Biochemist: How does a nanobody grip a site that mixes leucines and tyrosines on strands with loops rich in glycine, proline and charge? The target is a DUF1876 domain-containing protein from Arthrobacter.

Target: MPYRSKKLLEQWVSEFIATSDDSPSGIEVLRHDGGAGADTGLVVMRMTDLPSDVYLYPAGPGDPNWEVNFGPRERDLTMSAAKLRNLAKELTQAAALCEFLEAKSAHHTPGSGHMTAP

Starting nanobody: QVQLVESGGGLVQPGGSLRLSCAASGSSSIILYTGWYRQAPGKQRELVAHISIAGSTYYADSVKGRFTISRDNAKNTVYLQMNSLKPEDTAVYYCNEEYIEYSGSGGRPARLYDSWGQGTQVTVSS

Co-folded model of the target and the binder:
């Protein structure tokens, strides 16, 4: 069985949104394209003032810790003070989502052994 | 597609050391994490260690303190340094990497997938 399937992550994201006073908009979950042993999904958060989406993923298979990745940039990021304040709010939301996913993962039984060698 | 090639396996005496390498080649996707697994004859495959792109590491209890996982981003290679080897470390070692692929040049994630290497044999003779 998948450890953190797309369906499970969507359920967790919905729970986060329902229980958060200041939840972000534009959260999407991507499915893992791999075989039966690959059960880690990806949570993508749309950001208003960044040129690329931010995504959240586990630090490794069965790992309850999550990490936030800012997509690649090819040039400097420049913004007004107002946009910078909005970015700070969005970063706080991303951190809150990351912490929520870590808490849910810590109480979820890992699917060790679901990753099969060829 | 990304292809993984393990190397560095071999025959070693108990107490000896080996360094395994997992080198990636092919299209450049963003690496989320890399893991080393092992499978001994008649046993289930088990996770040995993993390292995330941010450098966070995990080790199975059976290898903690003896094995070290690391990444050389310049060479796009993950290493497993294995010290104080024991006969029970004898197994085929596999690397697995998790990727995210972007669509186009706009920085929007398109898919998430993984790759496995073919394996490298480690034999600790006693």
């Amino acid at each position: 069985m998948p450890y953190r399937s797309k369906k499970l992550l969507e359920q967790w994201v919905s729970e986060f949104i329902a229980t958060s006073d200041d939840s972000p908009s534009g959260i999407e979950v991507l499915r893992h394209d791999g075989g039966a042993g690959a059960d880690t999904g990806l949570v993508v958060m749309r950001m208003t003032d960044l040129p690329s989406d931010v995504y959240l993923y586990p630090a490794g298979p069965g790992d309850p810790n999550w990490e936030v990745n800012f997509g690649p940039r090819e040039r400097d990021l420049t913004m007004s003070a107002a946009k910078l304040r909005n970015l700070a709010k969005e970063l706080t939301q991303a951190a809150a989502l990351c912490e929520f996913l870590e808490a849910k993962s810590a109480h979820h039984t890992p699917g060790s052994g679901h990753m099969t060698a060829p | 597609q990304v292809q993984l090639v393990e190397s560095g396996g071999g025959l070693v005496q108990p107490g000896g050391s080996l360094r395994l390498s997992c080198a990636a080649s092919g299209s450049s996707s963003i690496i989320l994490y890399t893991g080393w697994y092992r499978q001994a004859p008649g046993k289930q495959r088990e996770l040995v260690a993993h390292i995330s792109i941010a450098g966070s590491t995990y080790y199975a209890d059976s290898v903690k303190g003896r094995f070290t996982i690391s990444r050389d981003n310049a060479k796009n290679t993950v290493y497993l340094q294995m010290n104080s080897l024991k006969p029970e470390d004898t197994a085929v070692y596999y690397c697995n990497e998790e990727y995210i692929e972007y669509s186009g040049s706009g920085g929007r994630p398109a898919r998430l997938y993984d790759s496995w290497g073919q394996g490298t044999q480690v034999t600790v003779s006693s």

Structural biologist: The structures and binding effects here are all computed, not measured. Numbering runs sequentially along each chain, without an antibody scheme. Each mutant is built on the best design so far, the template.

Biochemist: Would L112→T, in CDR3, outcompete the template?

Structural biologist: L112 rests against target H32, G41 and L42 and pairs backbones with D33. Plausibly not; the predictions look evenly matched, so leucine stays. Threonine loses only the G41 contact, which may explain the tie.

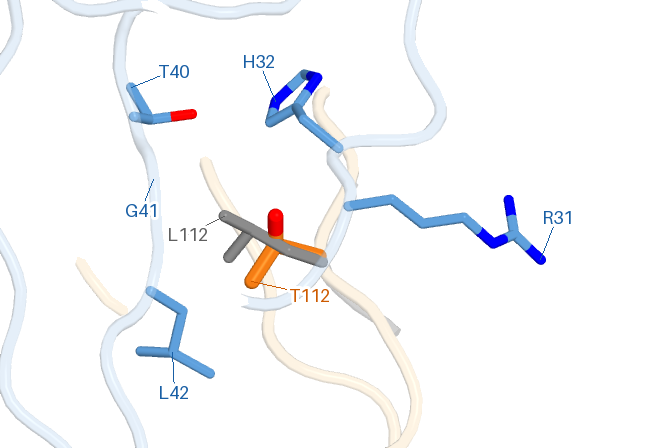
L112→T near target H32, G41 and L42, with the old side chain gray, the new one orange and target residues blue. Only one of the repeated predictions is pictured each time, with dashes for its possible hydrogen bonds; the discussion ignores those that don't recur across predictions.

Biochemist: Is Y113→R tolerated without loss of affinity?

Structural biologist: This CDR3 tyrosine grazes target H32 and D33. Yes, predicted affinity is essentially unchanged, and the template stands. Arginine remains just as peripheral.

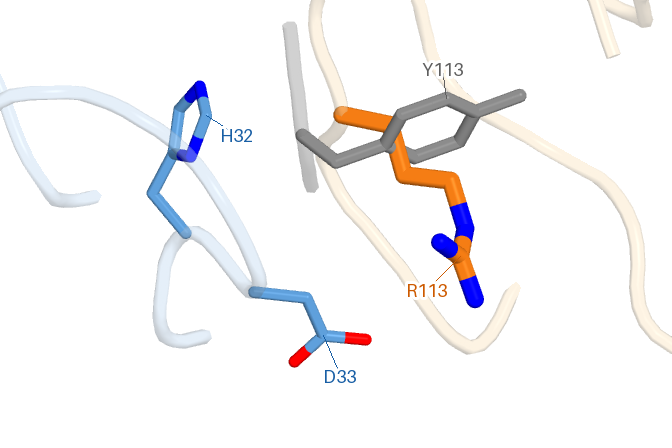
Y113→R beside target H32 and D33.

Biochemist: How does the CDR2 mutant I51→T compare?

Structural biologist: I51 only brushes target A59. Predicted binding is far weaker, so isoleucine stays. No reliable pose emerges, and so slight a contact cannot explain the loss. Perhaps I51 supports the nanobody's own fold.

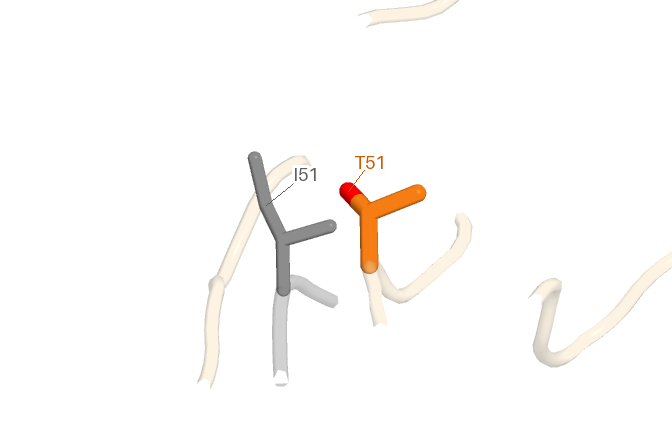
I51→T, with no target residue near enough to draw.

Biochemist: Do Y33→R, I51→S and P109→T together enhance affinity?

Structural biologist: Y33, in CDR1, hydrogen-bonds to target T40 and covers A59 through P61. I51 skims target A59, and CDR3's P109 meets target V44 and Y55. No, predicted affinity is diminished, and none is kept. The pose is uncertain, and no single mutation can be blamed.

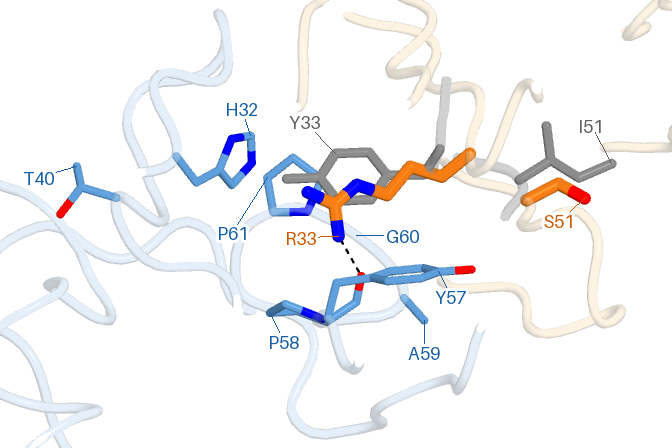
Y33→R and I51→S with target T40 and Y57 through P61.

Biochemist: Would I53→R outcompete the template?

Structural biologist: I53, in CDR2, lies at the fringe of target Y57, E67 and N69. Yes, it is predicted to, and this becomes the template. Arginine also makes little contact, but binder A54 gains a backbone hydrogen bond to target E67, and binder Y33 reaches target P58. Binder Y102 loses its hydrogen bond to target Y55. The benefit may come indirectly, from how the loops settle.

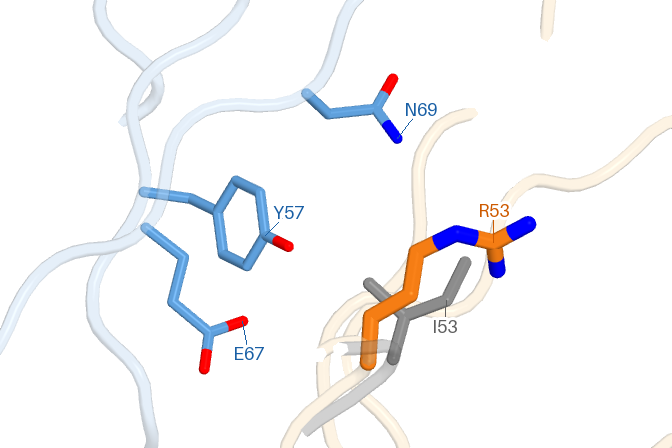
I53→R near target Y57, E67 and N69.

Biochemist: Is neighbouring S52→G tolerated?

Structural biologist: S52 touches target A59 and hydrogen-bonds to E67. No, predicted affinity falls sharply, so serine stays. The mutant cannot be placed reliably. Glycine removes the hydroxyl and loosens the backbone, and either could matter.

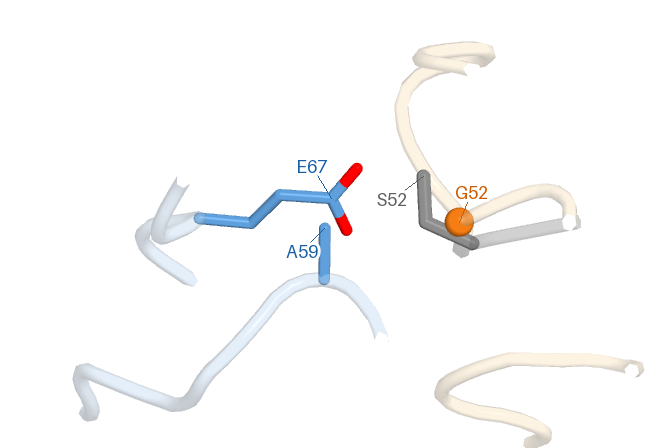
S52→G with target A59 and E67.

Biochemist: Describe how Y33→S binds compared with the template.

Structural biologist: Y33 lies along target P58 through P61. The mutant is modelled to bind more weakly and is dropped. Serine makes no lasting contact, probably because it cannot span the stretch that a flat ring covers.

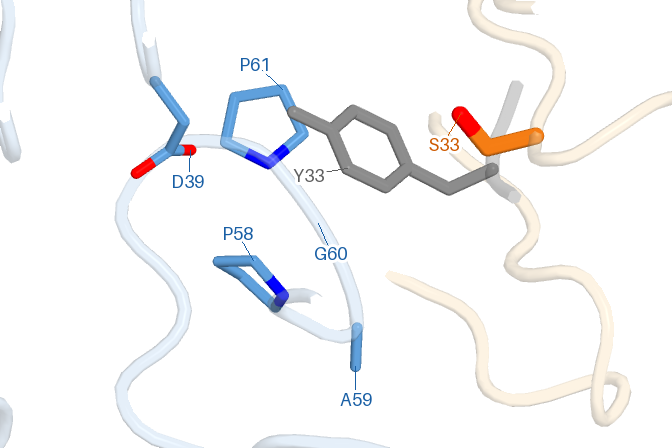
Y33→S beside target D39 and P58 through P61.

Biochemist: Does R108→Y, in CDR3, enhance affinity?

Structural biologist: R108 forms a salt bridge with target D53 while pressing against the target's like-charged R46. No, expected affinity is diminished, and arginine stays. Tyrosine hardly reaches D53, and contacts shift elsewhere. The salt bridge seems worth the nearby repulsion.

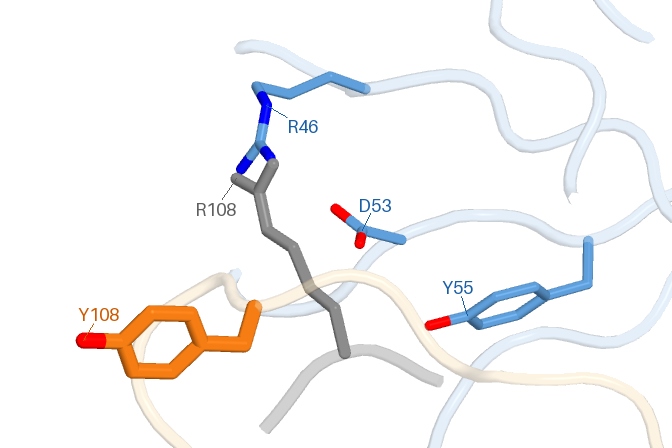
R108→Y near target R46, D53 and Y55.

Biochemist: Would D114→G outcompete the template?

Structural biologist: This CDR3 aspartate contacts target H32 and hydrogen-bonds to the G35 backbone. Plausibly not; they are predicted to be about level, so the template stands. Glycine gives up most of that contact, suggesting it contributes little.

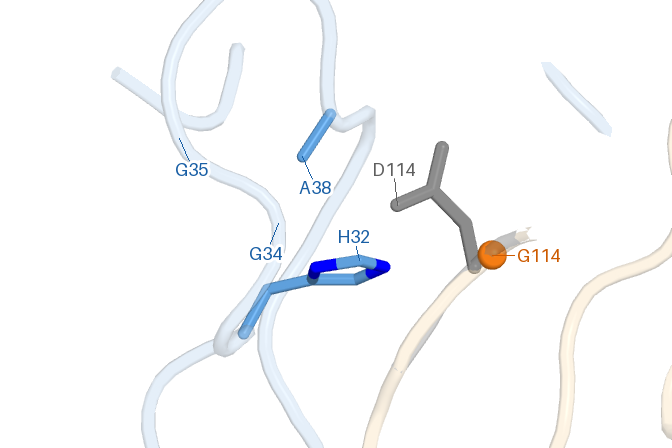
D114→G with target H32 and G35.

Biochemist: Can CDR2 take H50→S without losing affinity?

Structural biologist: H50 sits against target G60, P61 and D63, hydrogen-bonding to the last. No, computed affinity drops, and histidine stays. Serine merely grazes P61, and is probably too short to replace the ring or its bond.

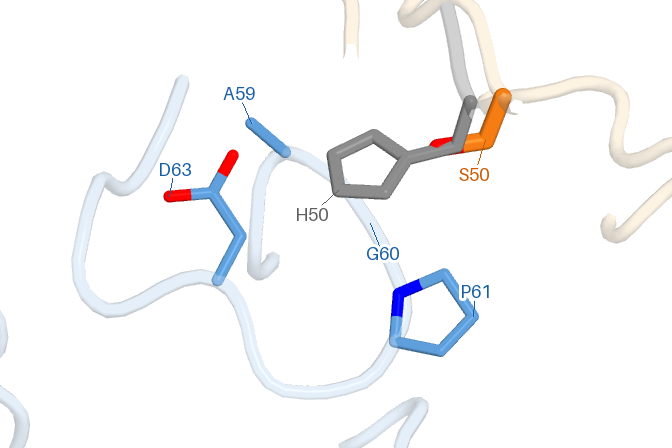
H50→S beside target G60, P61 and D63.

Biochemist: How does L32→N, in CDR1, bind by comparison?

Structural biologist: L32 leans on target Y57. Predicted binding is weaker, so the mutation is dropped. Asparagine keeps that contact and adds a hydrogen bond to target Y55, while the binder's contacts with target P58, P61 and L30 thin out. The new bond may not repay stripping water from an amide on this aromatic surface.

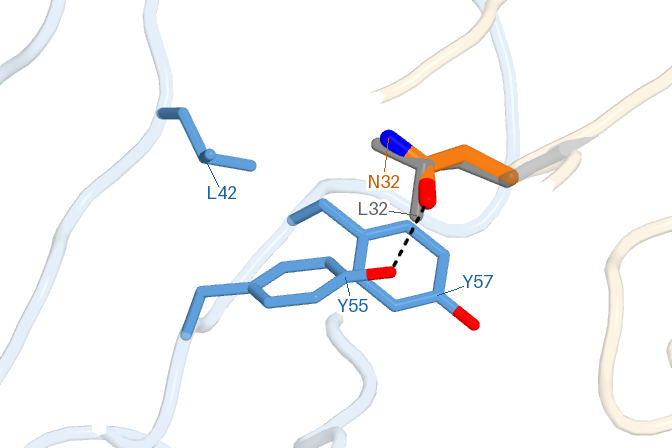
L32→N near target L42, Y55 and Y57.

Biochemist: Does combining L32→F, E98→W and L112→T enhance affinity?

Structural biologist: L32 touches target Y57, and CDR3's E98 hydrogen-bonds to target H32. L112 meets target H32 and L42 and pairs backbones with D33. Yes, predicted affinity is enhanced, and all three enter the template.

F32 contacts target L42, Y55, Y57 and N69, while W98 covers target G41, L42, Y57 and P58. T112 pairs backbones with target R31 and D33 and hydrogen-bonds to H32. The larger rings plausibly fill out the hydrophobic patch. L112→T alone made little difference earlier, but the contributions here cannot be separated.

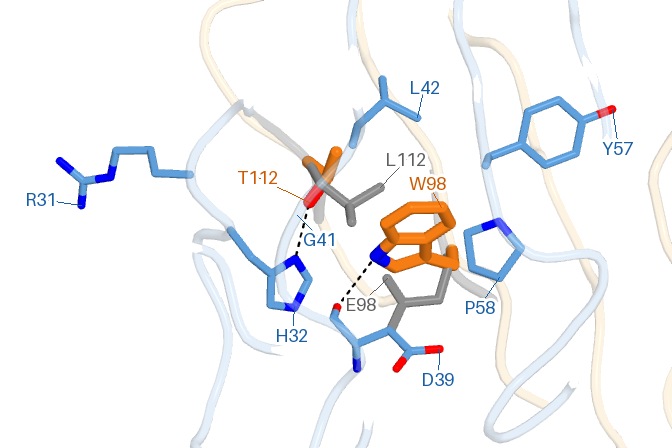
L112→T and E98→W with target R31, H32, L42, Y57 and P58.

Biochemist: Would A110→L outcompete this template?

Structural biologist: A110, in CDR3, skims target L30 and R31. Plausibly not; predicted binding is similar, and the template stands. Leucine only brushes L30, so its bulk apparently goes unused.

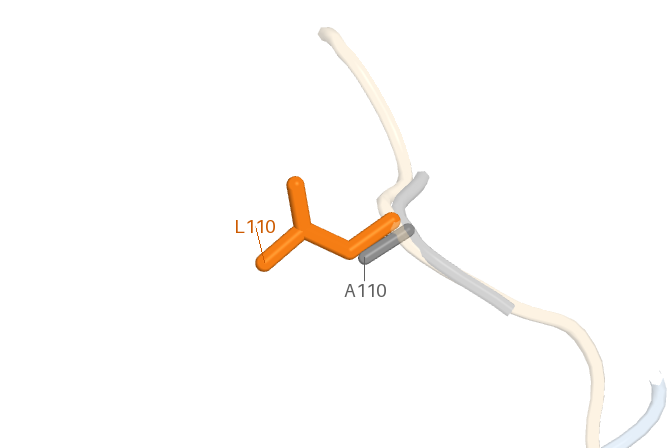
A110→L, with no target residue close enough to show.

Biochemist: Are R53→Y, Y58→I and Y113→H tolerated together?

Structural biologist: R53 grazes target Y57, E67 and N69. CDR2's Y58 rests on target P118, and Y113 on target D33. No, much predicted affinity is lost, and none is kept. Y53 stays marginal, I58 meets target D63, and H113 has no stable partner. The pose shifts, pulling binder Y33 off target P58 and A59, and binder L47 off target P61. That may explain the loss, though not which mutation causes it.

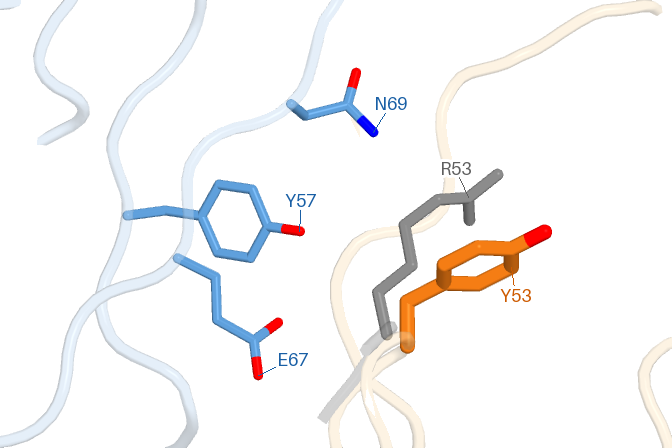
R53→Y near target Y57, E67 and N69.

Biochemist: Describe how A110→D compares with the template.

Structural biologist: Again, A110 makes only glancing contact with target L30 and R31. The mutant is predicted to bind more tightly and becomes the template. Aspartate stays peripheral, but binder Y33 and W98 now contact target D39, Y33 with a hydrogen bond, while binder P109 leaves target L30 and Y55. Since leucine changed little, attraction to target R31 or a loop adjustment might be responsible; the local contacts don't settle it.

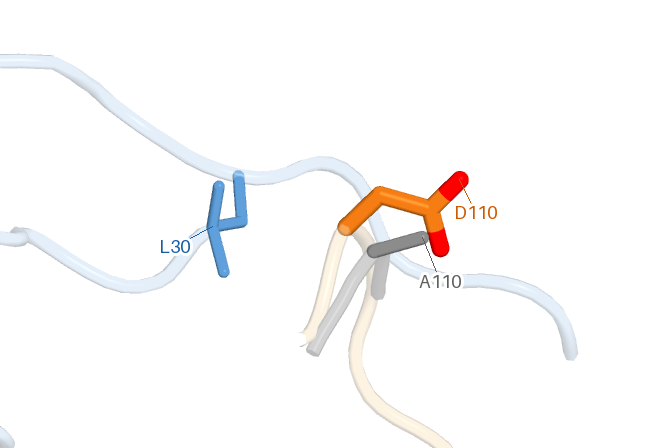
A110→D beside target L30.

Biochemist: Which design comes out best overall?

Structural biologist: The one carrying L32→F, I53→R, E98→W, A110→D and L112→T. It is predicted to bind far better than the start, with a confidently modelled interface.

Final nanobody: QVQLVESGGGLVQPGGSLRLSCAASGSSSIIFYTGWYRQAPGKQRELVAHISRAGSTYYADSVKGRFTISRDNAKNTVYLQMNSLKPEDTAVYYCNEWYIEYSGSGGRPDRTYDSWGQGTQVTVSS

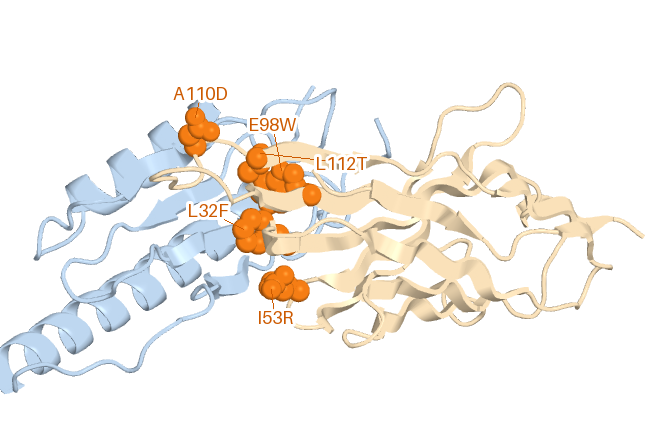
The final complex, with the target pale blue, the binder pale orange and side chains that differ from the start as orange spheres.

Biochemist: So what does this target want from a binder?

Structural biologist: The predictions favor aromatic rings at binder positions 32 and 98 over target L42 and Y57, in combination with T112 hydrogen-bonding along target R31 through D33. They favor binder Y33 and H50 against the target's G60 and P61, the S52 hydroxyl for target E67, and R108 for target D53. Binder R53 and D110 seem to help indirectly from the rim.

They disfavor shrinking binder 33, 50 or 52, putting a polar side chain such as asparagine at 32 or threonine at 51, and trading the salt bridge at 108 for a ring.